# Interface replacements in a minibinder against a FAS1-like dehydratase domain

The target was a FAS1-like dehydratase domain-containing protein from Chloroflexota.

Target sequence: MPPPLISSAEIGHEFGPYDVTIPNARAESYAEAVGGDESPAYGDSLAPLMVVAAALTELIEELGLFSGSLQTVHAGQEVNWSRPIKIGEKVDATGRLSAKSVRRGNHFATVSVSYTDENGVEVGTSSTTIIVTGEDL

Starting binder sequence: SRYYIEVEKEEKDGEYSLRVEVIREKDGKKEVVAEYILRVPVATLGKFMKVQENFMKFWAKTQIKILEDIENQ

Predicted complex (target, then binder):
């Protein structure tokens, strides 16, 4: 099996753009998963973490971290949001590998993400730090 | 090792900040091993505010389980 992208990617590697527009059905699934009492409705504002989670899924897949031979720890997450985003509102996520190191077989990676609306205006940022271990690295 | 979470919240100057830390304690020494931070204008919070806090706590606990599994290998 080829090594996952996290092993070979260099700082500055670009991710996306990913379409992280959240349809109502996905907002409902998120609310159920986190134990919310209220169902989201069309036109409601999204919790920032719903959008961030959609981007993170794409990043984890591209980095090759869904492999059963790897263990991944979500060691850091920063989220800075500028305004509400609504269910169904077009949002793109663009990421960049901003930090990477290896220590005692542990691979540390930080991906910085910018979220933009349909007009190209940045509505938020996130920074994700993961620690990955496994024999295939 | 003993793993637990610490939560700090603040609402100041129209900004809501939530910080959840995972602390590893071993032999009387403490280390932050994971940190989750949300900073948003209060206006963004709406009806999902409680959901956000509960989710971040839940997520931190799932990471504790992974960390414990790694330690026991």
């Amino acid at each position: 099996m080829p090594p996952p992208l996290i092993s070979s990617a260099e700082i500055g590697h670009e991710f996306g753009p990913y379409d992280v527009t959240i349809p109502n059905a996905r907002a409902e699934s998120y609310a159920e998963a986190v134990g919310g009492d209220e169902s989201p409705a069309y036109g409601d504002s999204l919790a920032p973490l719903m959008v961030v989670a959609a981007a993170l899924t794409e990043l984890i897949e591209e980095l090759g971290l869904f492999s059963g031979s790897l263990q991944t720890v979500h060691a850091g997450q920063e989220v800075n949001w500028s305004r509400p985003i609504k269910i169904g509102e077009k949002v793109d996520a663009t990421g960049r590998l901003s930090a990477k190191s290896v220590r005692r077989g542990n691979h540390f990676a930080t991906v910085s993400v910018s979220y933009t609306d349909e007009n190209g205006v940045e509505v938020g940022t996130s920074s994700t730090t993961i620690i990955v271990t496994g024999e295939d690295l | 090792s003993r793993y637990y979470i610490e939560v700090e919240k603040e609402e100041k100057d129209g900004e809501y900040s939530l910080r959840v830390e995972v602390i590893r304690e071993k032999d009387g020494k403490k280390e932050v091993v994971a940190e989750y931070i949300l900073r948003v204008p209060v206006a963004t919070l709406g009806k999902f505010m409680k959901v956000q806090e509960n989710f971040m706590k839940f997520w931190a606990k799932t990471q504790i389980k992974i960390l414990e599994d790694i330690e026991n290998q």

All structures and changes in binding described here were computed, and none was measured.

## The binder helix and the target's helices and loops

Trial 1 made two replacements in the helix of the starting binder, which served as the first template: F to E at position 55 and W to L at position 59. F55 had rested against target Y30, V34 and L49, and W59 had packed against and hydrogen-bonded to target H74. Predicted affinity was about unchanged, and the template was retained. E55 lost target V34 but formed a hydrogen bond to target Y30, while L59 touched target H74 without bonding to it. New polar contacts may have offset the lost aromatic surface.

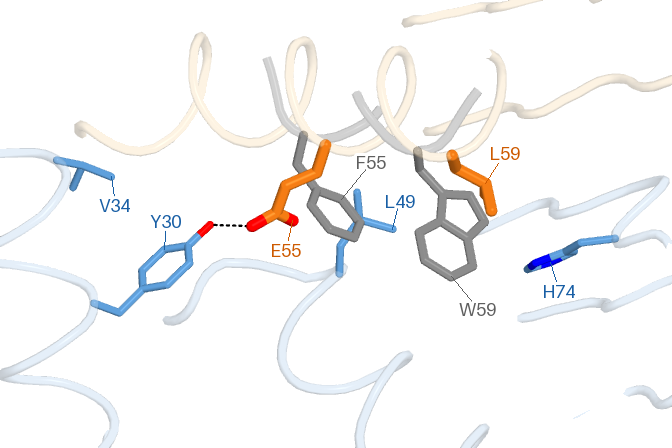
F to E at position 55 and W to L at position 59, with old side chains in gray, new ones in orange, and target Y30, V34, L49 and H74 in blue. The close-ups each come from a single predicted structure, whose polar contacts are dashed; some don't hold up in repeat predictions, and the text doesn't count them.

Trial 2 combined S to T at position 17, K to P at position 47 and V to L at position 51. S17, in the second strand, had no persistent target contact; in the helix, K47 had formed a salt bridge with target D44 and V51 had touched target V34. Predicted affinity rose, and this design became the template. P47 lay against target Y42 and L51 against target P40, while T17 stayed out of the interface. Nonpolar packing may have suited this target loop better than an exposed salt bridge, although the trial did not separate the replacements.

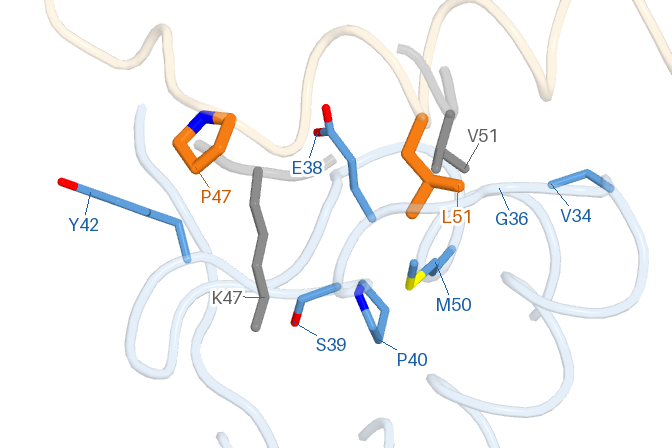
V to L at position 51 and K to P at position 47, near target V34, P40 and Y42.

Trial 3 changed T to Y at position 44 and Q to W at position 52, both in the helix. T44 had touched target P84, and Q52 had lain along target A47, P48 and L49. The variant came out behind in the prediction and was dropped. Y44 added target R83, but W52 lost target A47, and binder F48 and M56 lost target A47 and L49, respectively. The added bulk possibly disturbed the seating of the helix.

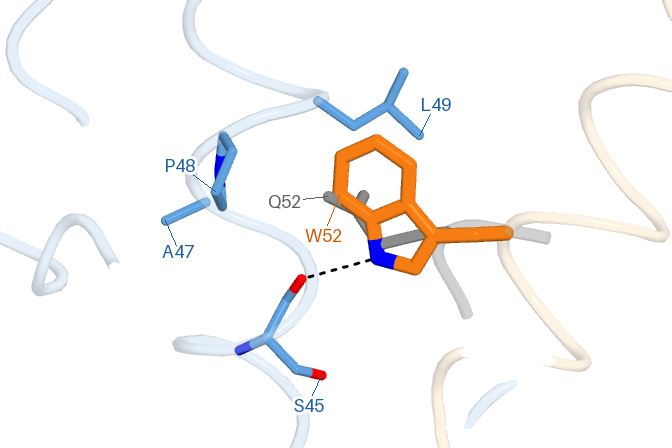
Q to W at position 52, with target S45, A47, P48 and L49.

## The pairing strand and the far end of the helix

Trial 4 introduced L to Y at position 38, Q to R at position 63 and Q to R at position 73. L38, in the third strand, which paired with the target's sheet, had touched target V79. Helix residue Q63 had hydrogen-bonded to the backbone of target H74, and terminal Q73 had grazed target Q71. The set was predicted to weaken binding greatly and was not kept. Y38 reached target P48, L49, V79 and W81, R63 traded the hydrogen bond for contact with target V73, and R73 had no lasting partner. Binder E35 also lost its backbone bond to target A75, suggesting that one end of the pairing had loosened.

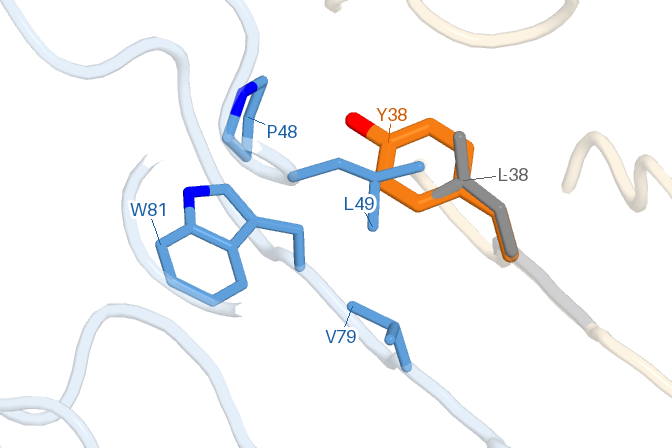
L to Y at position 38, among target P48, L49, V79 and W81.

Trial 5 paired L to K at position 38 with I to M at position 70, late in the helix. The old residues had contacted target V79 and Q71, respectively. Predicted affinity fell sharply, so the template stood. K38 lay against target L49 and V79, and M70 shifted to target V73. Placing a charge between nonpolar side chains was a plausible cost, though M70 could also have contributed.

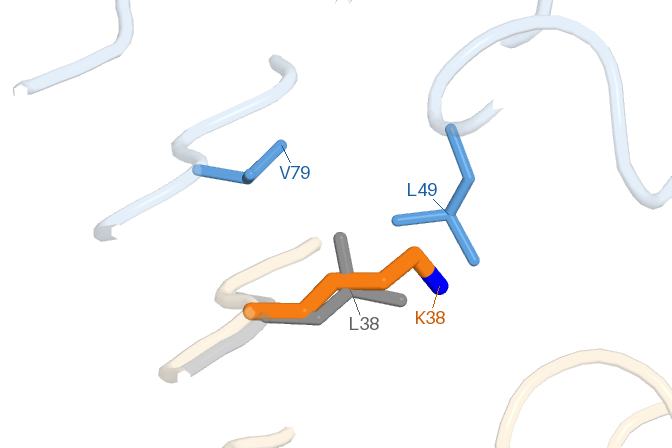
L to K at position 38, beside target L49 and V79.

## The target-facing side of the helix

Trial 6 made a single replacement, F to L at position 48, where the ring had touched target Y42 and A47. It was predicted to be harmless but brought no gain, and the template kept F48. L48 retained only target A47, which suggested that the aromatic ring was dispensable in this setting.

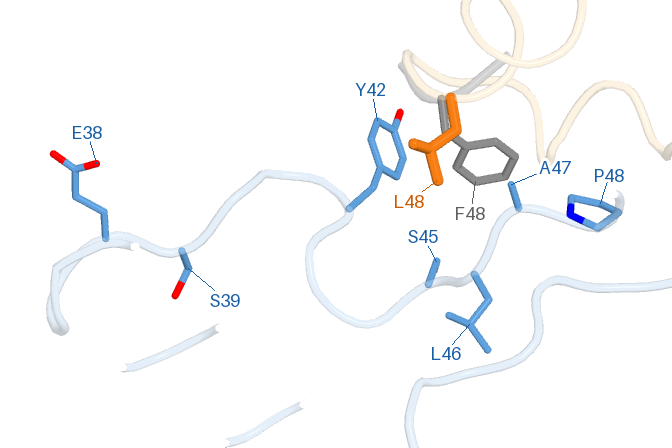
F to L at position 48, with target Y42, S45, L46 and A47.

Trial 7 changed L to V at position 51, restoring the starting residue where leucine had met target P40. The two designs came out about level in the prediction, and L51 stayed. V51 contacted target Y30 and V34 instead, so either side chain apparently found a nonpolar partner. The gain in trial 2 therefore probably owed little to L51 alone.

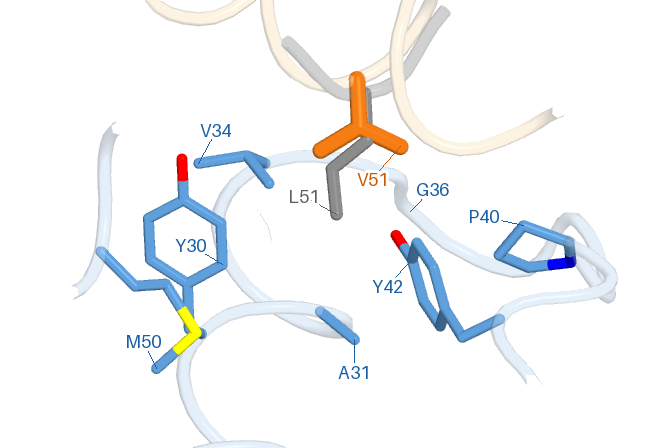
L to V at position 51, near target Y30, V34 and P40.

Trial 8 tested W to H at position 59, whose indole had packed against target H74 and hydrogen-bonded to it. Predicted affinity held roughly steady, and the template was unchanged. H59 preserved both interactions, so a smaller ring capable of hydrogen bonding seemed sufficient here.

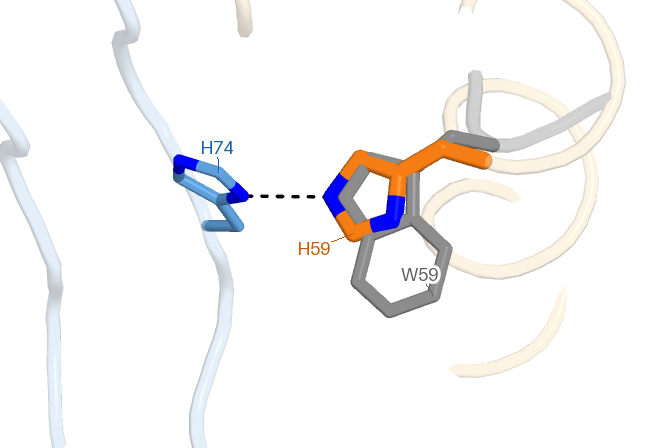
W to H at position 59, beside target H74.

Trial 9 changed M to F at position 56, where methionine had leaned on target L49. The result was a better predicted binder and became the template. F56 had the same single partner, so the contacts alone did not explain the gain. A larger, more rigid side chain may have covered the target leucine more effectively.

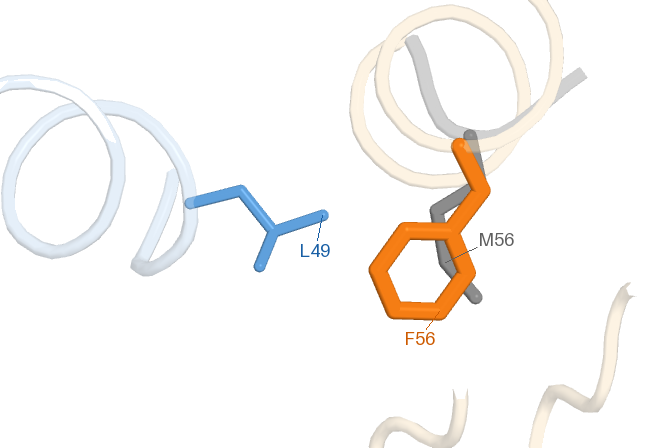
M to F at position 56, beside target L49.

## The strand and helix around target P48 and L49

Trial 10 exchanged isomers, L to I at position 38, where leucine had rested on target V79. The replacement was predicted to be harmful and was discarded. I38 kept that contact and added target P48, but binder L51 lost target A31 and binder F55 lost target Y30. Branching nearer the backbone may have shifted how the neighbouring helix met the target.

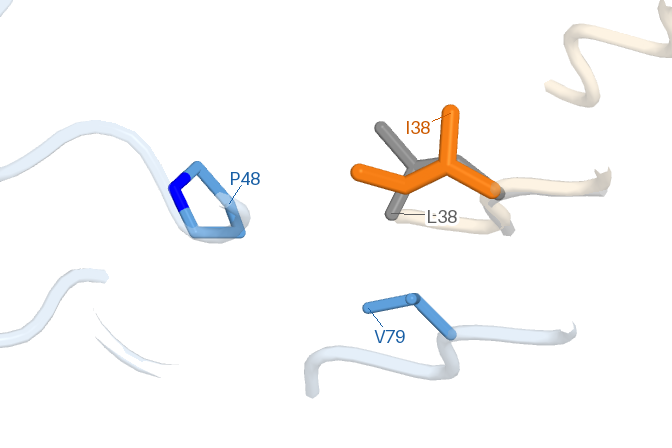
L to I at position 38, with target P48 and V79.

Trial 11 combined A to E at position 34, E to V at position 35 and F to W at position 48. In the strand, A34 had touched target A75 and E35 had made backbone hydrogen bonds with target A75 and Q77; F48 had contacted target A47 and P48. This design came out far behind in the prediction and was set aside. All three new residues kept those interactions, leaving the size of the loss largely unexplained. Binder L51 and Q52 did lose target P40 and A47, respectively, perhaps through crowding by the tryptophan.

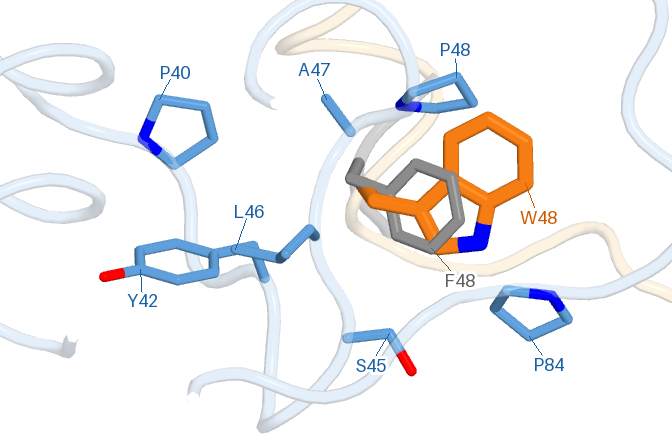
F to W at position 48, near target P40, A47 and P48.

Trial 12 made three helix replacements: P to K at position 47, L to V at position 51 and Q to N at position 52. In this template P47 had touched target A41, and L51 target A31, P40 and A47. Q52 had contacted target A47 and L49 and hydrogen-bonded to the latter's backbone. The variant was a much poorer predicted binder and was not adopted. K47 and N52 only brushed the target, V51 lost target A31, and binder F56 parted from target L49. Because valine had been tolerated in trial 7, the shorter amide and the removal of proline were the likelier causes.

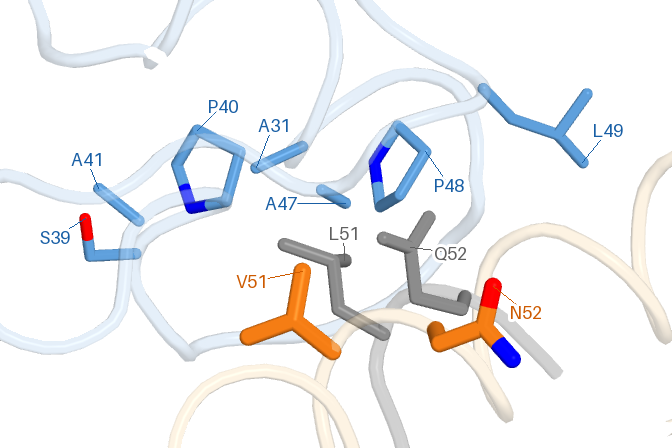
L to V at position 51 and Q to N at position 52, with target A31, P40, A47 and L49.

Trial 13 changed only L to Y at position 38, the strand residue that had touched target V79. Predicted affinity fell steeply, and L38 remained. Y38 added target W81, but binder F48 lost target A47 and binder L51 lost target A31 and P40. The large ring probably wedged the helix away from the target, and it could have accounted for much of the loss in trial 4.

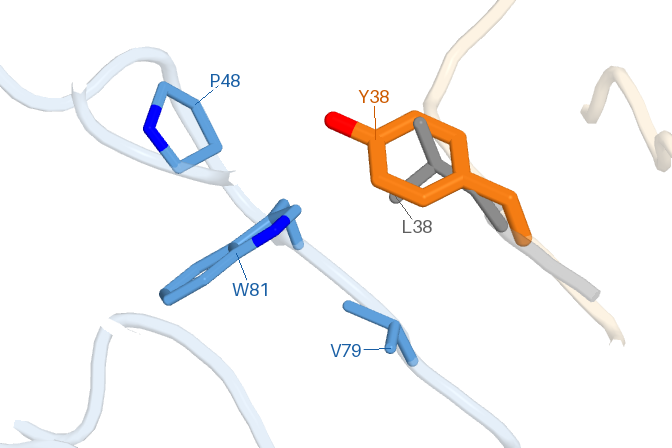
L to Y at position 38, beside target P48, V79 and W81.

Trial 14 introduced V to I at position 40, F to V at position 56 and W to S at position 59. Strand residue V40 had grazed target W81, F56 had covered target L49, and W59 had by then spanned target A53, H74 and Q77. The combination was predicted to be very harmful, leaving the template in place. I40 packed against target P48 and W81, but V56 scarcely reached target L49 and S59 had no stable contact. Shrinking both helix residues likely removed more packing than the isoleucine supplied.

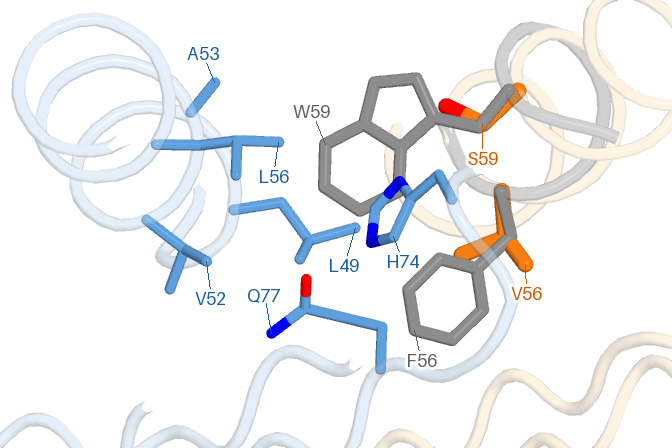
W to S at position 59 and F to V at position 56, with target L49, A53, H74 and Q77.

## The start of the pairing strand and the helix flank

Trial 15 changed V to F at position 33, A to W at position 34 and F to L at position 55. Binder A34 had touched target A75, as had V33 marginally, and F55 had met target Y30, V34, L49 and M50. These replacements were predicted to weaken binding substantially and were dropped. F33 found no steady partner, W34 added target V73, and L55 lost target M50. Binder E35 lost its backbone bond to target A75, and binder L67 lost target V73. Since position 55 had tolerated glutamate in trial 1, disruption of the pairing by the bulky tryptophan seemed the more plausible explanation.

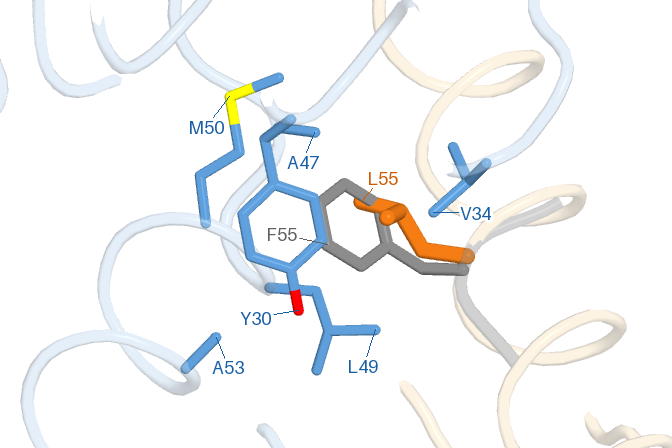
F to L at position 55, among target Y30, V34, L49 and M50.

Trial 16 paired E to D at position 35 with F to L at position 48. E35 had bonded through its backbone to target A75 and Q77, and F48 had rested on target A47 and P48. The pair came out ahead in the prediction and was carried into the template. D35 preserved the backbone bonds, L48 settled against target A41, Y42, S45 and L46, and binder L38 gained target L49. A closer fit to the loop may have helped. However, L48 alone had been neutral in trial 6, so the gain may have depended on D35 or on the F56 acquired since.

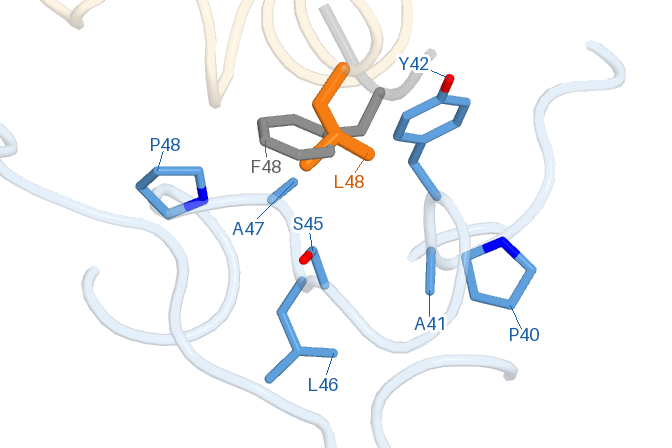
F to L at position 48, with target A41, Y42, S45 and L46.

Trial 17 altered the helix by Q to M at position 52, N to F at position 54 and F to M at position 58. Q52 and N54 had hydrogen-bonded to the backbones of target L49 and G35, respectively, and both N54 and F58 had touched target V34. Predicted affinity fell, and the template was retained. M52 and F54 kept the earlier packing partners but could not make those hydrogen bonds, and M58 lost steady contact. The amides apparently served exposed target backbone in a way that nonpolar groups could not, although loss of the ring at position 58 may also have mattered.

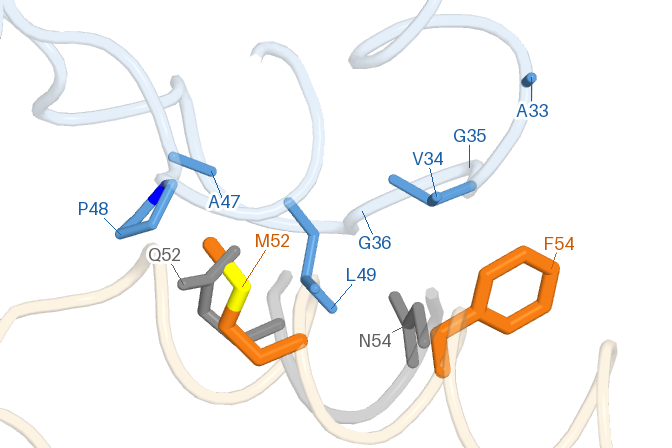
Q to M at position 52 and N to F at position 54, near target V34, G35, A47 and L49.

## The whole interface

The best design was that of trial 16, a far better predicted binder than the start. It carried S to T at position 17, E to D at position 35, K to P at position 47, F to L at position 48, V to L at position 51 and M to F at position 56, and its interface was modelled with confidence.

Final binder sequence: SRYYIEVEKEEKDGEYTLRVEVIREKDGKKEVVADYILRVPVATLGPLMKLQENFFKFWAKTQIKILEDIENQ

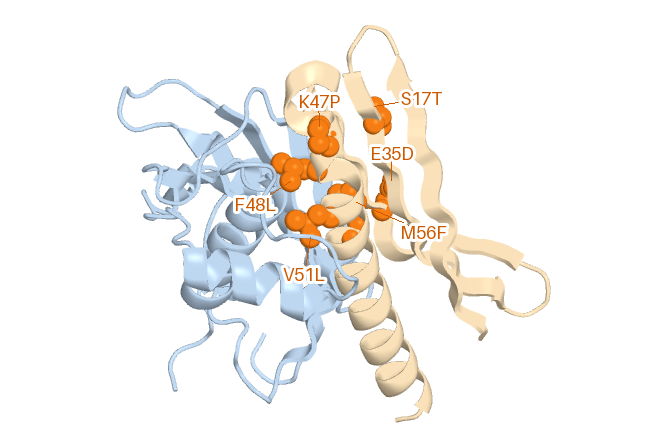
The final complex, with the target in pale blue, the binder in pale orange and side chains that differ from the start as orange spheres.

The predictions favored a binder strand whose backbone, at positions 35, 37 and 39, paired with target A75, Q77, V79 and W81. Beside it, they favored a helix presenting nonpolar side chains: P47, L48 and L51 toward the target loop around P40 and Y42, and phenylalanine rather than methionine at position 56 against target L49. Binder F55 and F58 covered target V34, while the amides of Q52, N54 and Q63 bonded to the target backbone. Every design that replaced one of these amides lost predicted affinity, though always with other replacements present. Position 51 tolerated valine, and position 59 tolerated histidine.

The clearest thing to avoid was replacing binder L38: isoleucine and tyrosine each lowered predicted affinity alone, as did lysine in combination. With less certainty, the predictions also disfavored tryptophan at position 34, 48 or 52, and small side chains at 56 and 59 together. Overall, they favored side chains that fitted without disturbing the strand pairing or the seating of the helix.